The target is a DUF2203 family protein: MPAVDDPSEKLFDKAGADTLLPRLRTLIRSLQEVAASGPAFEGRERLAHAGRSNGSPDAAASVFRAAAEIQAVLEKIAGTGAILRDLATGLCDFPAVREGRPVYLCWRLGEDEVGWWHPRDTGVAGREPL

The starting binder is a nanobody, numbered sequentially along its chain: QVQLQESGGGLVQPGGSLRLSCAASGSLFFASIVGWYRQVPGKERELVATIGIDGSTNFADSARGRFTISRGNAKNTVYLQMNNLKPEDTAVYYCWSKIKYLPGGETWGQGTQVTVSS

Nothing here comes from an experiment; structures and binding outcomes alike are computed predictions.

## L28G

Binder L28, in CDR1, rests against target A35. Where would you sort L28G: stronger binder, weaker binder or no change?

Predicted to be far weaker. No reliable pose emerges. Glycine removes a hydrophobic side chain and probably loosens the loop.

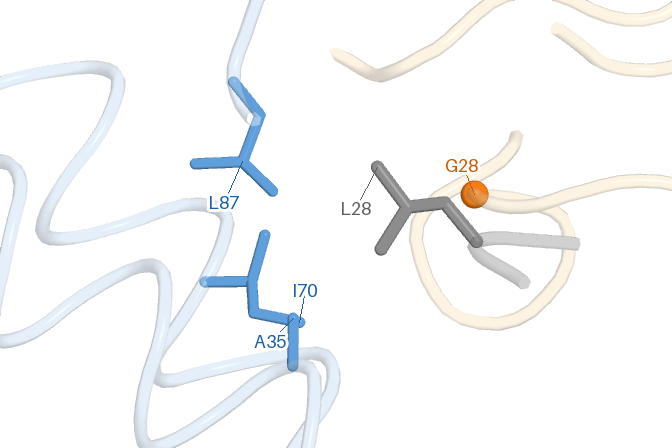
L28G laid onto the earlier pose near target A35, I70 and L87, with the old side chain gray, the new residue orange and the target's residues blue. The close-ups each come from a single predicted structure, whose polar contacts are dashed; the discussion ignores those that don't recur across predictions.

## K100L

Binder K100, in CDR3, only grazes target Q71 and L74. A colleague expects K100L to bind more poorly than the running best. Do you agree?

The prediction does: binding is weaker, and the mutant cannot be placed with confidence. Lysine's faint contacts do not explain the loss.

## I53W/Y101N

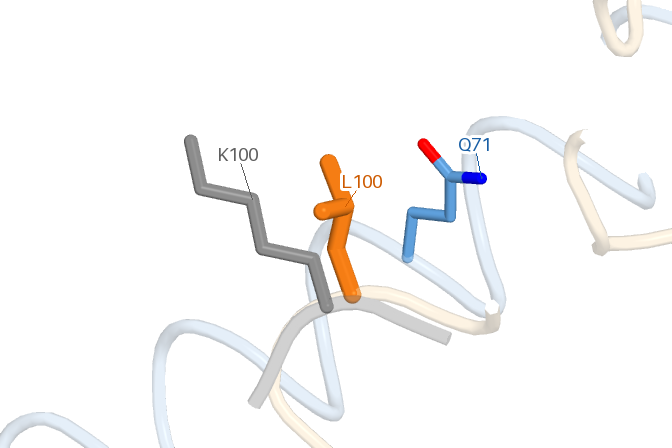
K100L beside target Q71.

Binder I53, in CDR2, touches target F64, A67 and Q71, while binder Y101 lies against target L74 and E75, hydrogen-bonding to the latter. Would I53W/Y101N bind better or worse than the running best?

Better, by prediction, and both replacements carry forward. W53 keeps isoleucine's partners and adds target A68. N101 touches target L74 and A78, giving up the hydrogen bond, and binder D54 eases off target F64. The broad indole ring plausibly covers this alanine-rich helix more fully, though the two replacements are not separated here.

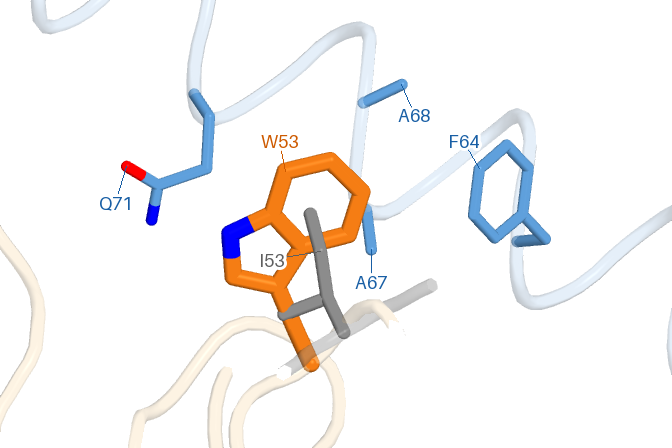
I53W against target F64, A67, A68 and Q71.

## G104D

Binder G104, in CDR3, just brushes target R85. If G104D goes in, is the complex more or less stable?

More stable, as modelled, making this mutant the running best. D104 forms a salt bridge with R85, and that pairing of opposite charges is the likely gain.

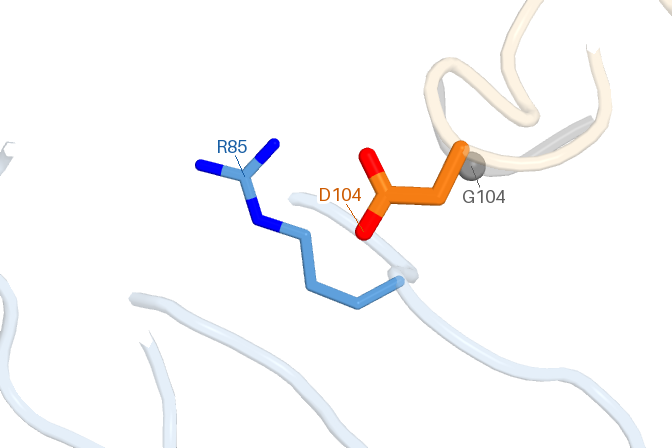
G104D beside target R85.

## W53L/L102I

Binder W53 covers target F64, A67, A68 and Q71, and binder L102 meets target L84. Is W53L/L102I stronger, weaker or unchanged?

Much weaker in the prediction, with no dependable pose. Both replacements remain hydrophobic, so size or shape presumably matters at one or both positions.

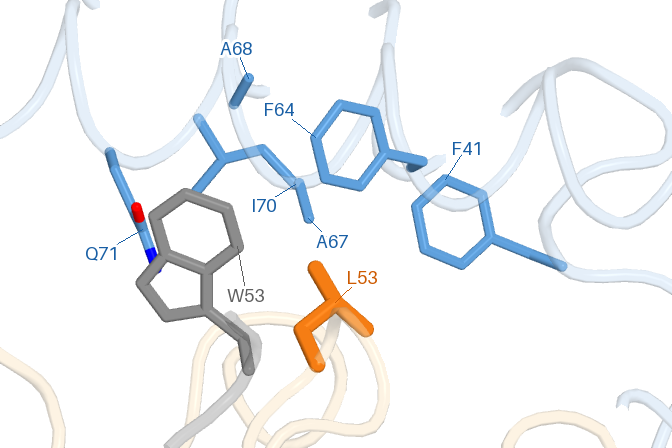
W53L among target F41, F64, A67, A68, I70 and Q71.

## A31H

Binder A31, in CDR1, sits against target A67 and I70, and its backbone hydrogen-bonds to target Q71. Is my colleague justified in suspecting that A31H weakens binding?

Yes, predicted binding falls sharply, and no convincing pose is found. A histidine ring is probably too bulky so close to the helix.

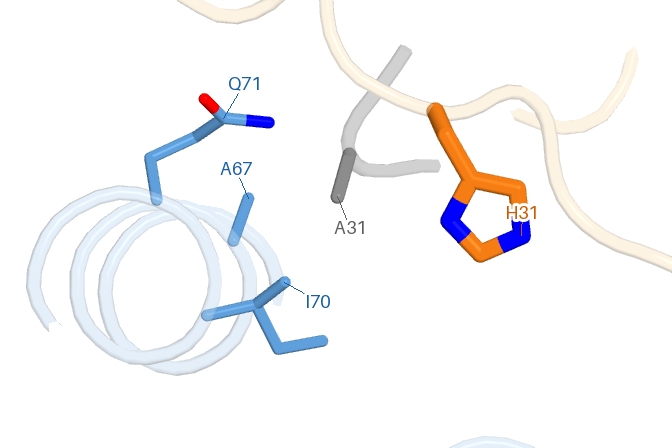
A31H laid onto the earlier pose, with target A67, I70 and Q71.

## A31T

Take the same alanine, with the same three partners. Would A31T bind better or worse than the running best?

Neither: computed binding is about the same, so alanine stays. T31 preserves the packing against target A67 and I70 and the backbone bond to Q71. The site seems to accept a small side chain without rewarding the added atoms.

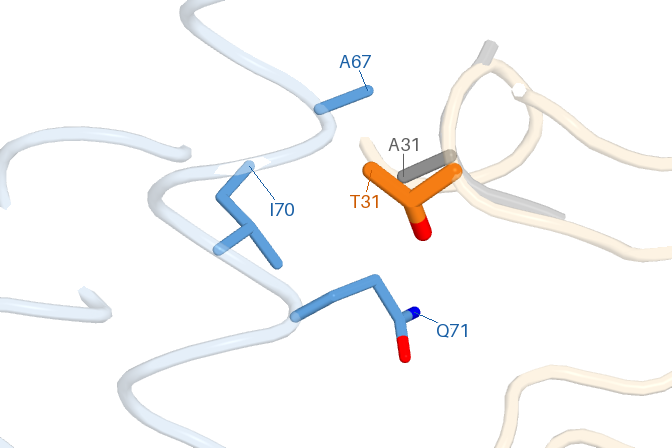
A31T against target A67, I70 and Q71.

## W53I/D104G

Binder W53 spans four residues of the target helix, and binder D104 pairs with target R85. Does restoring the starting residues, W53I/D104G, leave the complex more or less stable?

Far less stable, by prediction. I53 holds only target A67, and G104 makes no lasting contact. Both losses probably matter, and the remaining N101 does not make up for them.

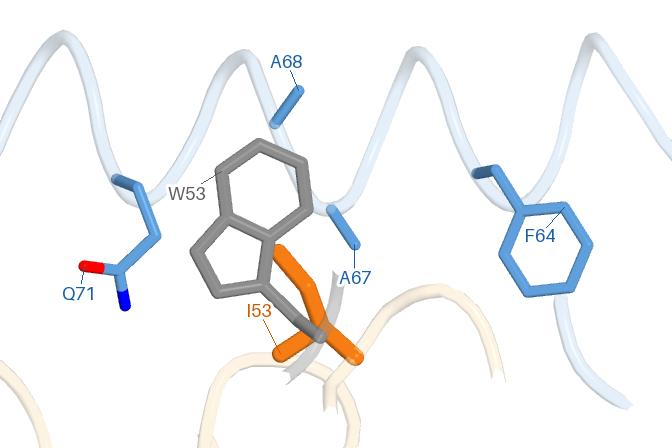
W53I with target F64, A67, A68 and Q71.

## G105Y

Binder G105, in CDR3, has no consistent partner on the target. Which bin takes G105Y: stronger, weaker or no change?

Stronger, as computed, and it joins the running best. Y105 hydrogen-bonds to the backbone of target L87, and binder L102 regains a contact with target L74. The benefit could come from the new bond or from a less flexible loop that seats L102 better.

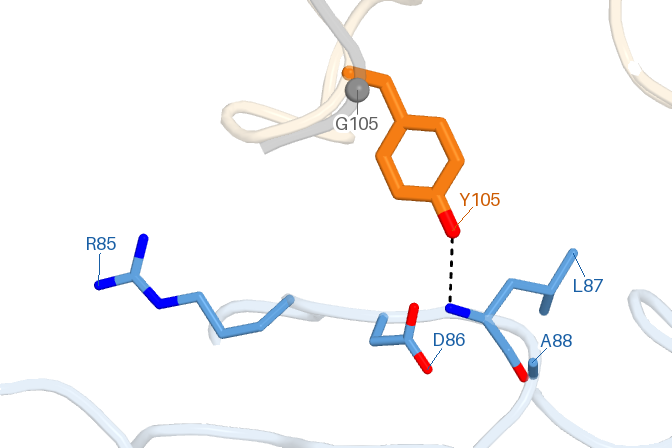
G105Y near target R85, D86, L87 and A88.

## W53F/L102A

Binder W53 lies along the target helix, and binder L102 now bridges target L74 and L84. My colleague thinks W53F/L102A binds more poorly. What is your opinion?

The prediction sides with my colleague, by a wide margin. F53 retains all four of tryptophan's partners, whereas A102 keeps L74 but loses L84. That casts suspicion on the shortened residue at 102, although the smaller ring may also cost something.

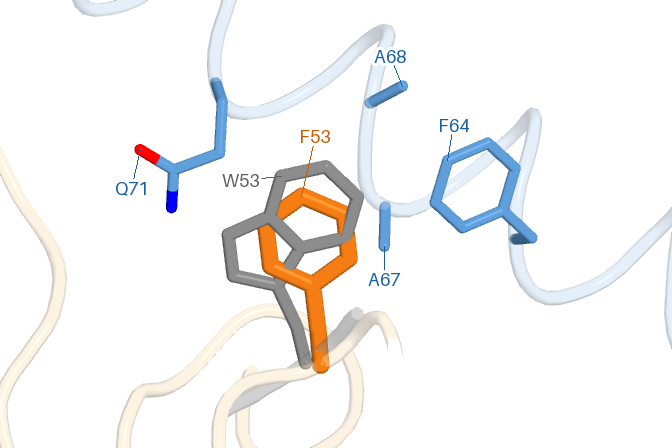
W53F against target F64, A67, A68 and Q71.

## S27L

Binder S27, in CDR1, scarcely reaches target A35. Would S27L bind better or worse than the running best?

Far worse, in the model. L27 finds target L87, but the pose shifts. Binder Q1 gains a backbone-to-backbone hydrogen bond with target R85, and binder L28 and I99 meet target L74. Meanwhile binder F30 loses target A66, A67 and I70, and that aromatic packing is apparently worth more than the new contacts.

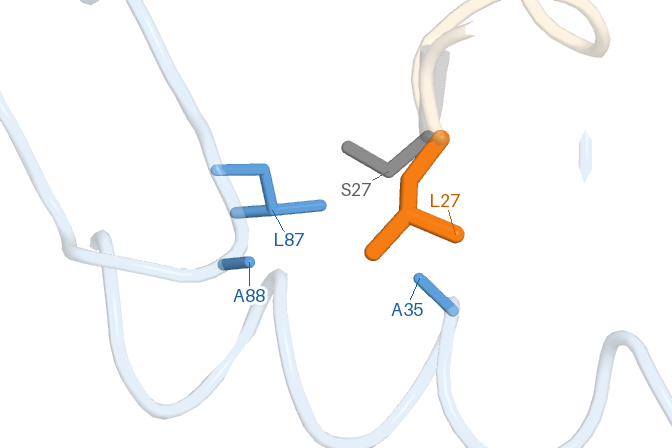
S27L near target A35, L87 and A88, with the old binder laid onto the new pose.

## Y105A

Binder Y105 hydrogen-bonds to the backbone of target L87. With Y105A, is the complex more or less stable?

About equally stable, by prediction, and tyrosine stays. A105 has no persistent target contact, so the bond looks dispensable. The earlier gain may owe more to replacing glycine.

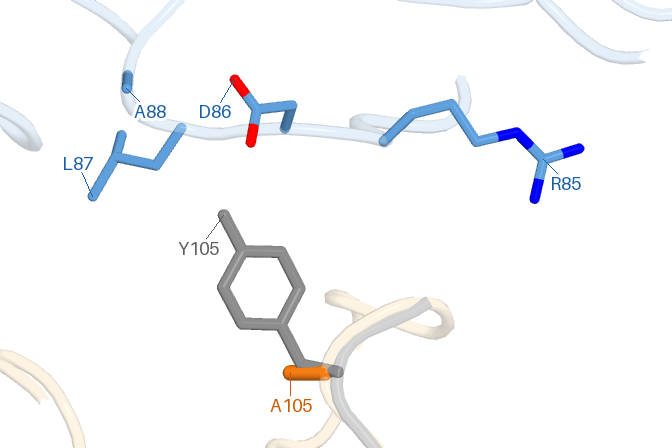
Y105A near target R85, D86, L87 and A88.

## Y105R

Y105R exchanges that same L87-bonded tyrosine for a long, positive side chain. Stronger, weaker or no change?

Essentially no predicted change, and the running best stands. R105 finds no steady partner, even with target D86 nearby. Three very different residues fare alike, which supports the idea that restraining the backbone is what helps.

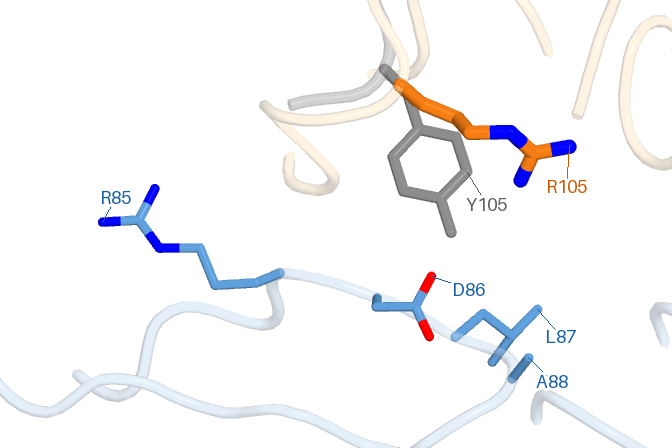
Y105R near target R85, D86, L87 and A88.

## D54S

Binder D54, in CDR2, only skims target F64. Is it true, as my colleague believes, that D54S binds more poorly?

Yes, it is predicted to bind much more poorly, and its pose is uncertain. The contacts offer no explanation, though aspartate might help shape the loop that presents W53.

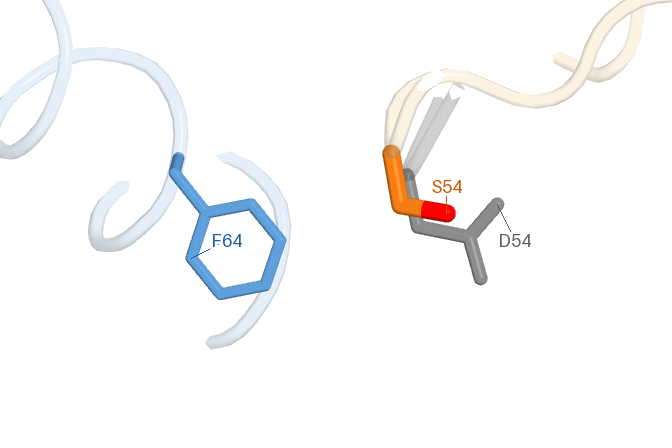
D54S laid onto the earlier pose, beside target F64.

## W53Q/L102H

Binder W53 contacts target F64, A67, A68 and Q71, and binder L102 contacts target L74 and L84. Would W53Q/L102H bind better or worse?

Far worse, as computed, with no trustworthy pose. Both replacements bring polar groups to largely hydrophobic surfaces, a likely mismatch, though we cannot divide the blame.

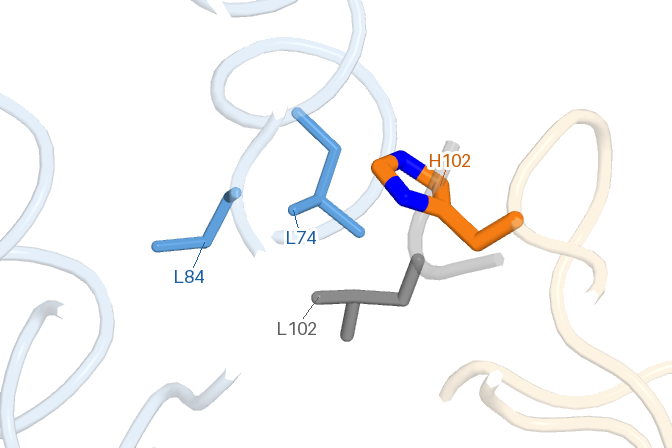
L102H laid onto the earlier pose, with target L74 and L84.

## D104E

Binder D104 leans on target R85 and forms a salt bridge with it. If D104E lengthens the side chain by one carbon, is the complex more or less stable?

The modelled complex is much less stable. The pose moves, and E104 merely grazes target A78. Binder L28, K100 and L102 gain contacts with target L74, Q71 and E75, respectively, but binder A31 loses target A67 and its bond to Q71, and binder W53 loses target A68. The salt bridge seems to depend on length as well as charge.

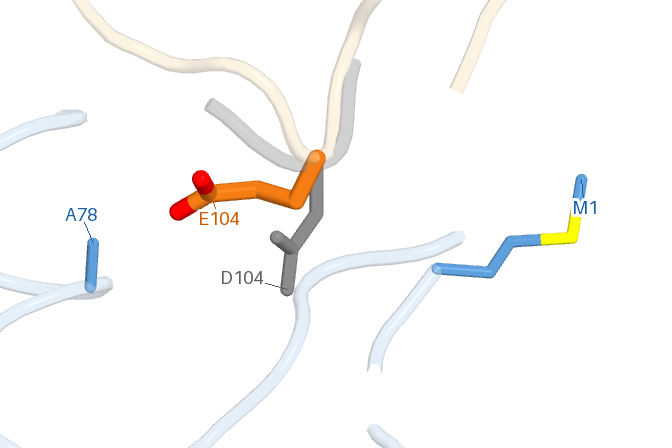
D104E with target M1 and A78, the old binder laid onto the new pose.

## P103D

Binder P103 nestles against I83, in a target strand. How would you sort P103D: stronger, weaker or unchanged?

Predicted to be far weaker. D103 makes no lasting contact, the binder shifts, and its D104 and Y105 lose their links to target R85 and L87. Proline probably both suits the nonpolar I83 and holds the loop in shape for its neighbors.

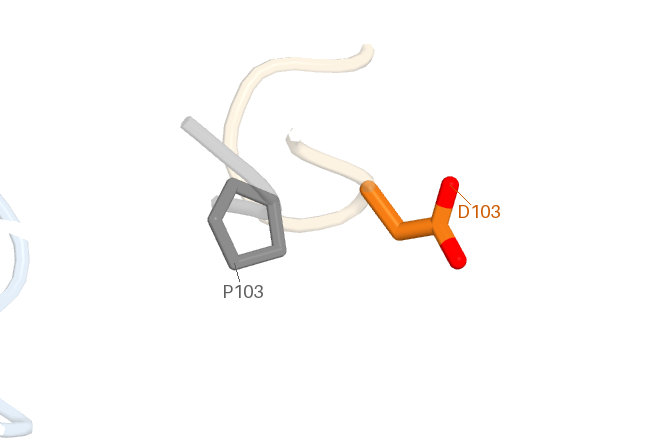
P103D with the old binder laid onto the new pose and no target residue close enough to draw.

## What the target wants

The best design overall carries I53W/Y101N/G104D/G105Y, has a confidently modelled interface and is predicted to bind far better than the start: QVQLQESGGGLVQPGGSLRLSCAASGSLFFASIVGWYRQVPGKERELVATIGWDGSTNFADSARGRFTISRGNAKNTVYLQMNNLKPEDTAVYYCWSKIKNLPDYETWGQGTQVTVSS

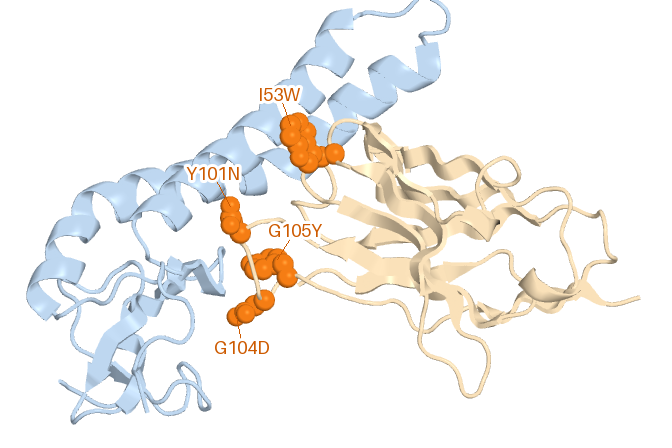
The final complex, with the target pale blue, the binder pale orange and the side chains that differ from the start as orange spheres.

The predictions favor broad nonpolar coverage of the target helix from V63 to Q71, supplied by aromatic binder residues F30 and W53, with a small alanine or threonine at 31. At the edges, binder L28 touches target L87, framework N73 touches target V63, and framework A74 meets target E45 and R46.

In CDR3, they favor leucine at 102 against target L74 and L84, proline at 103 against target I83, and the short acid D104 paired with target R85. Binder N101 touches target L74 and A78, but its own contribution is never isolated. Position 105 does about equally well with tyrosine, alanine or arginine.

The predictions discourage a bulky ring at 31, a longer acid at 104, an acid at 103 and glycine at 28 or 105. Shrinking 53 while altering 102 fares badly every time. They also counsel care at binder S27, D54 and K100, since a residue that hardly touches the target can still be costly to replace.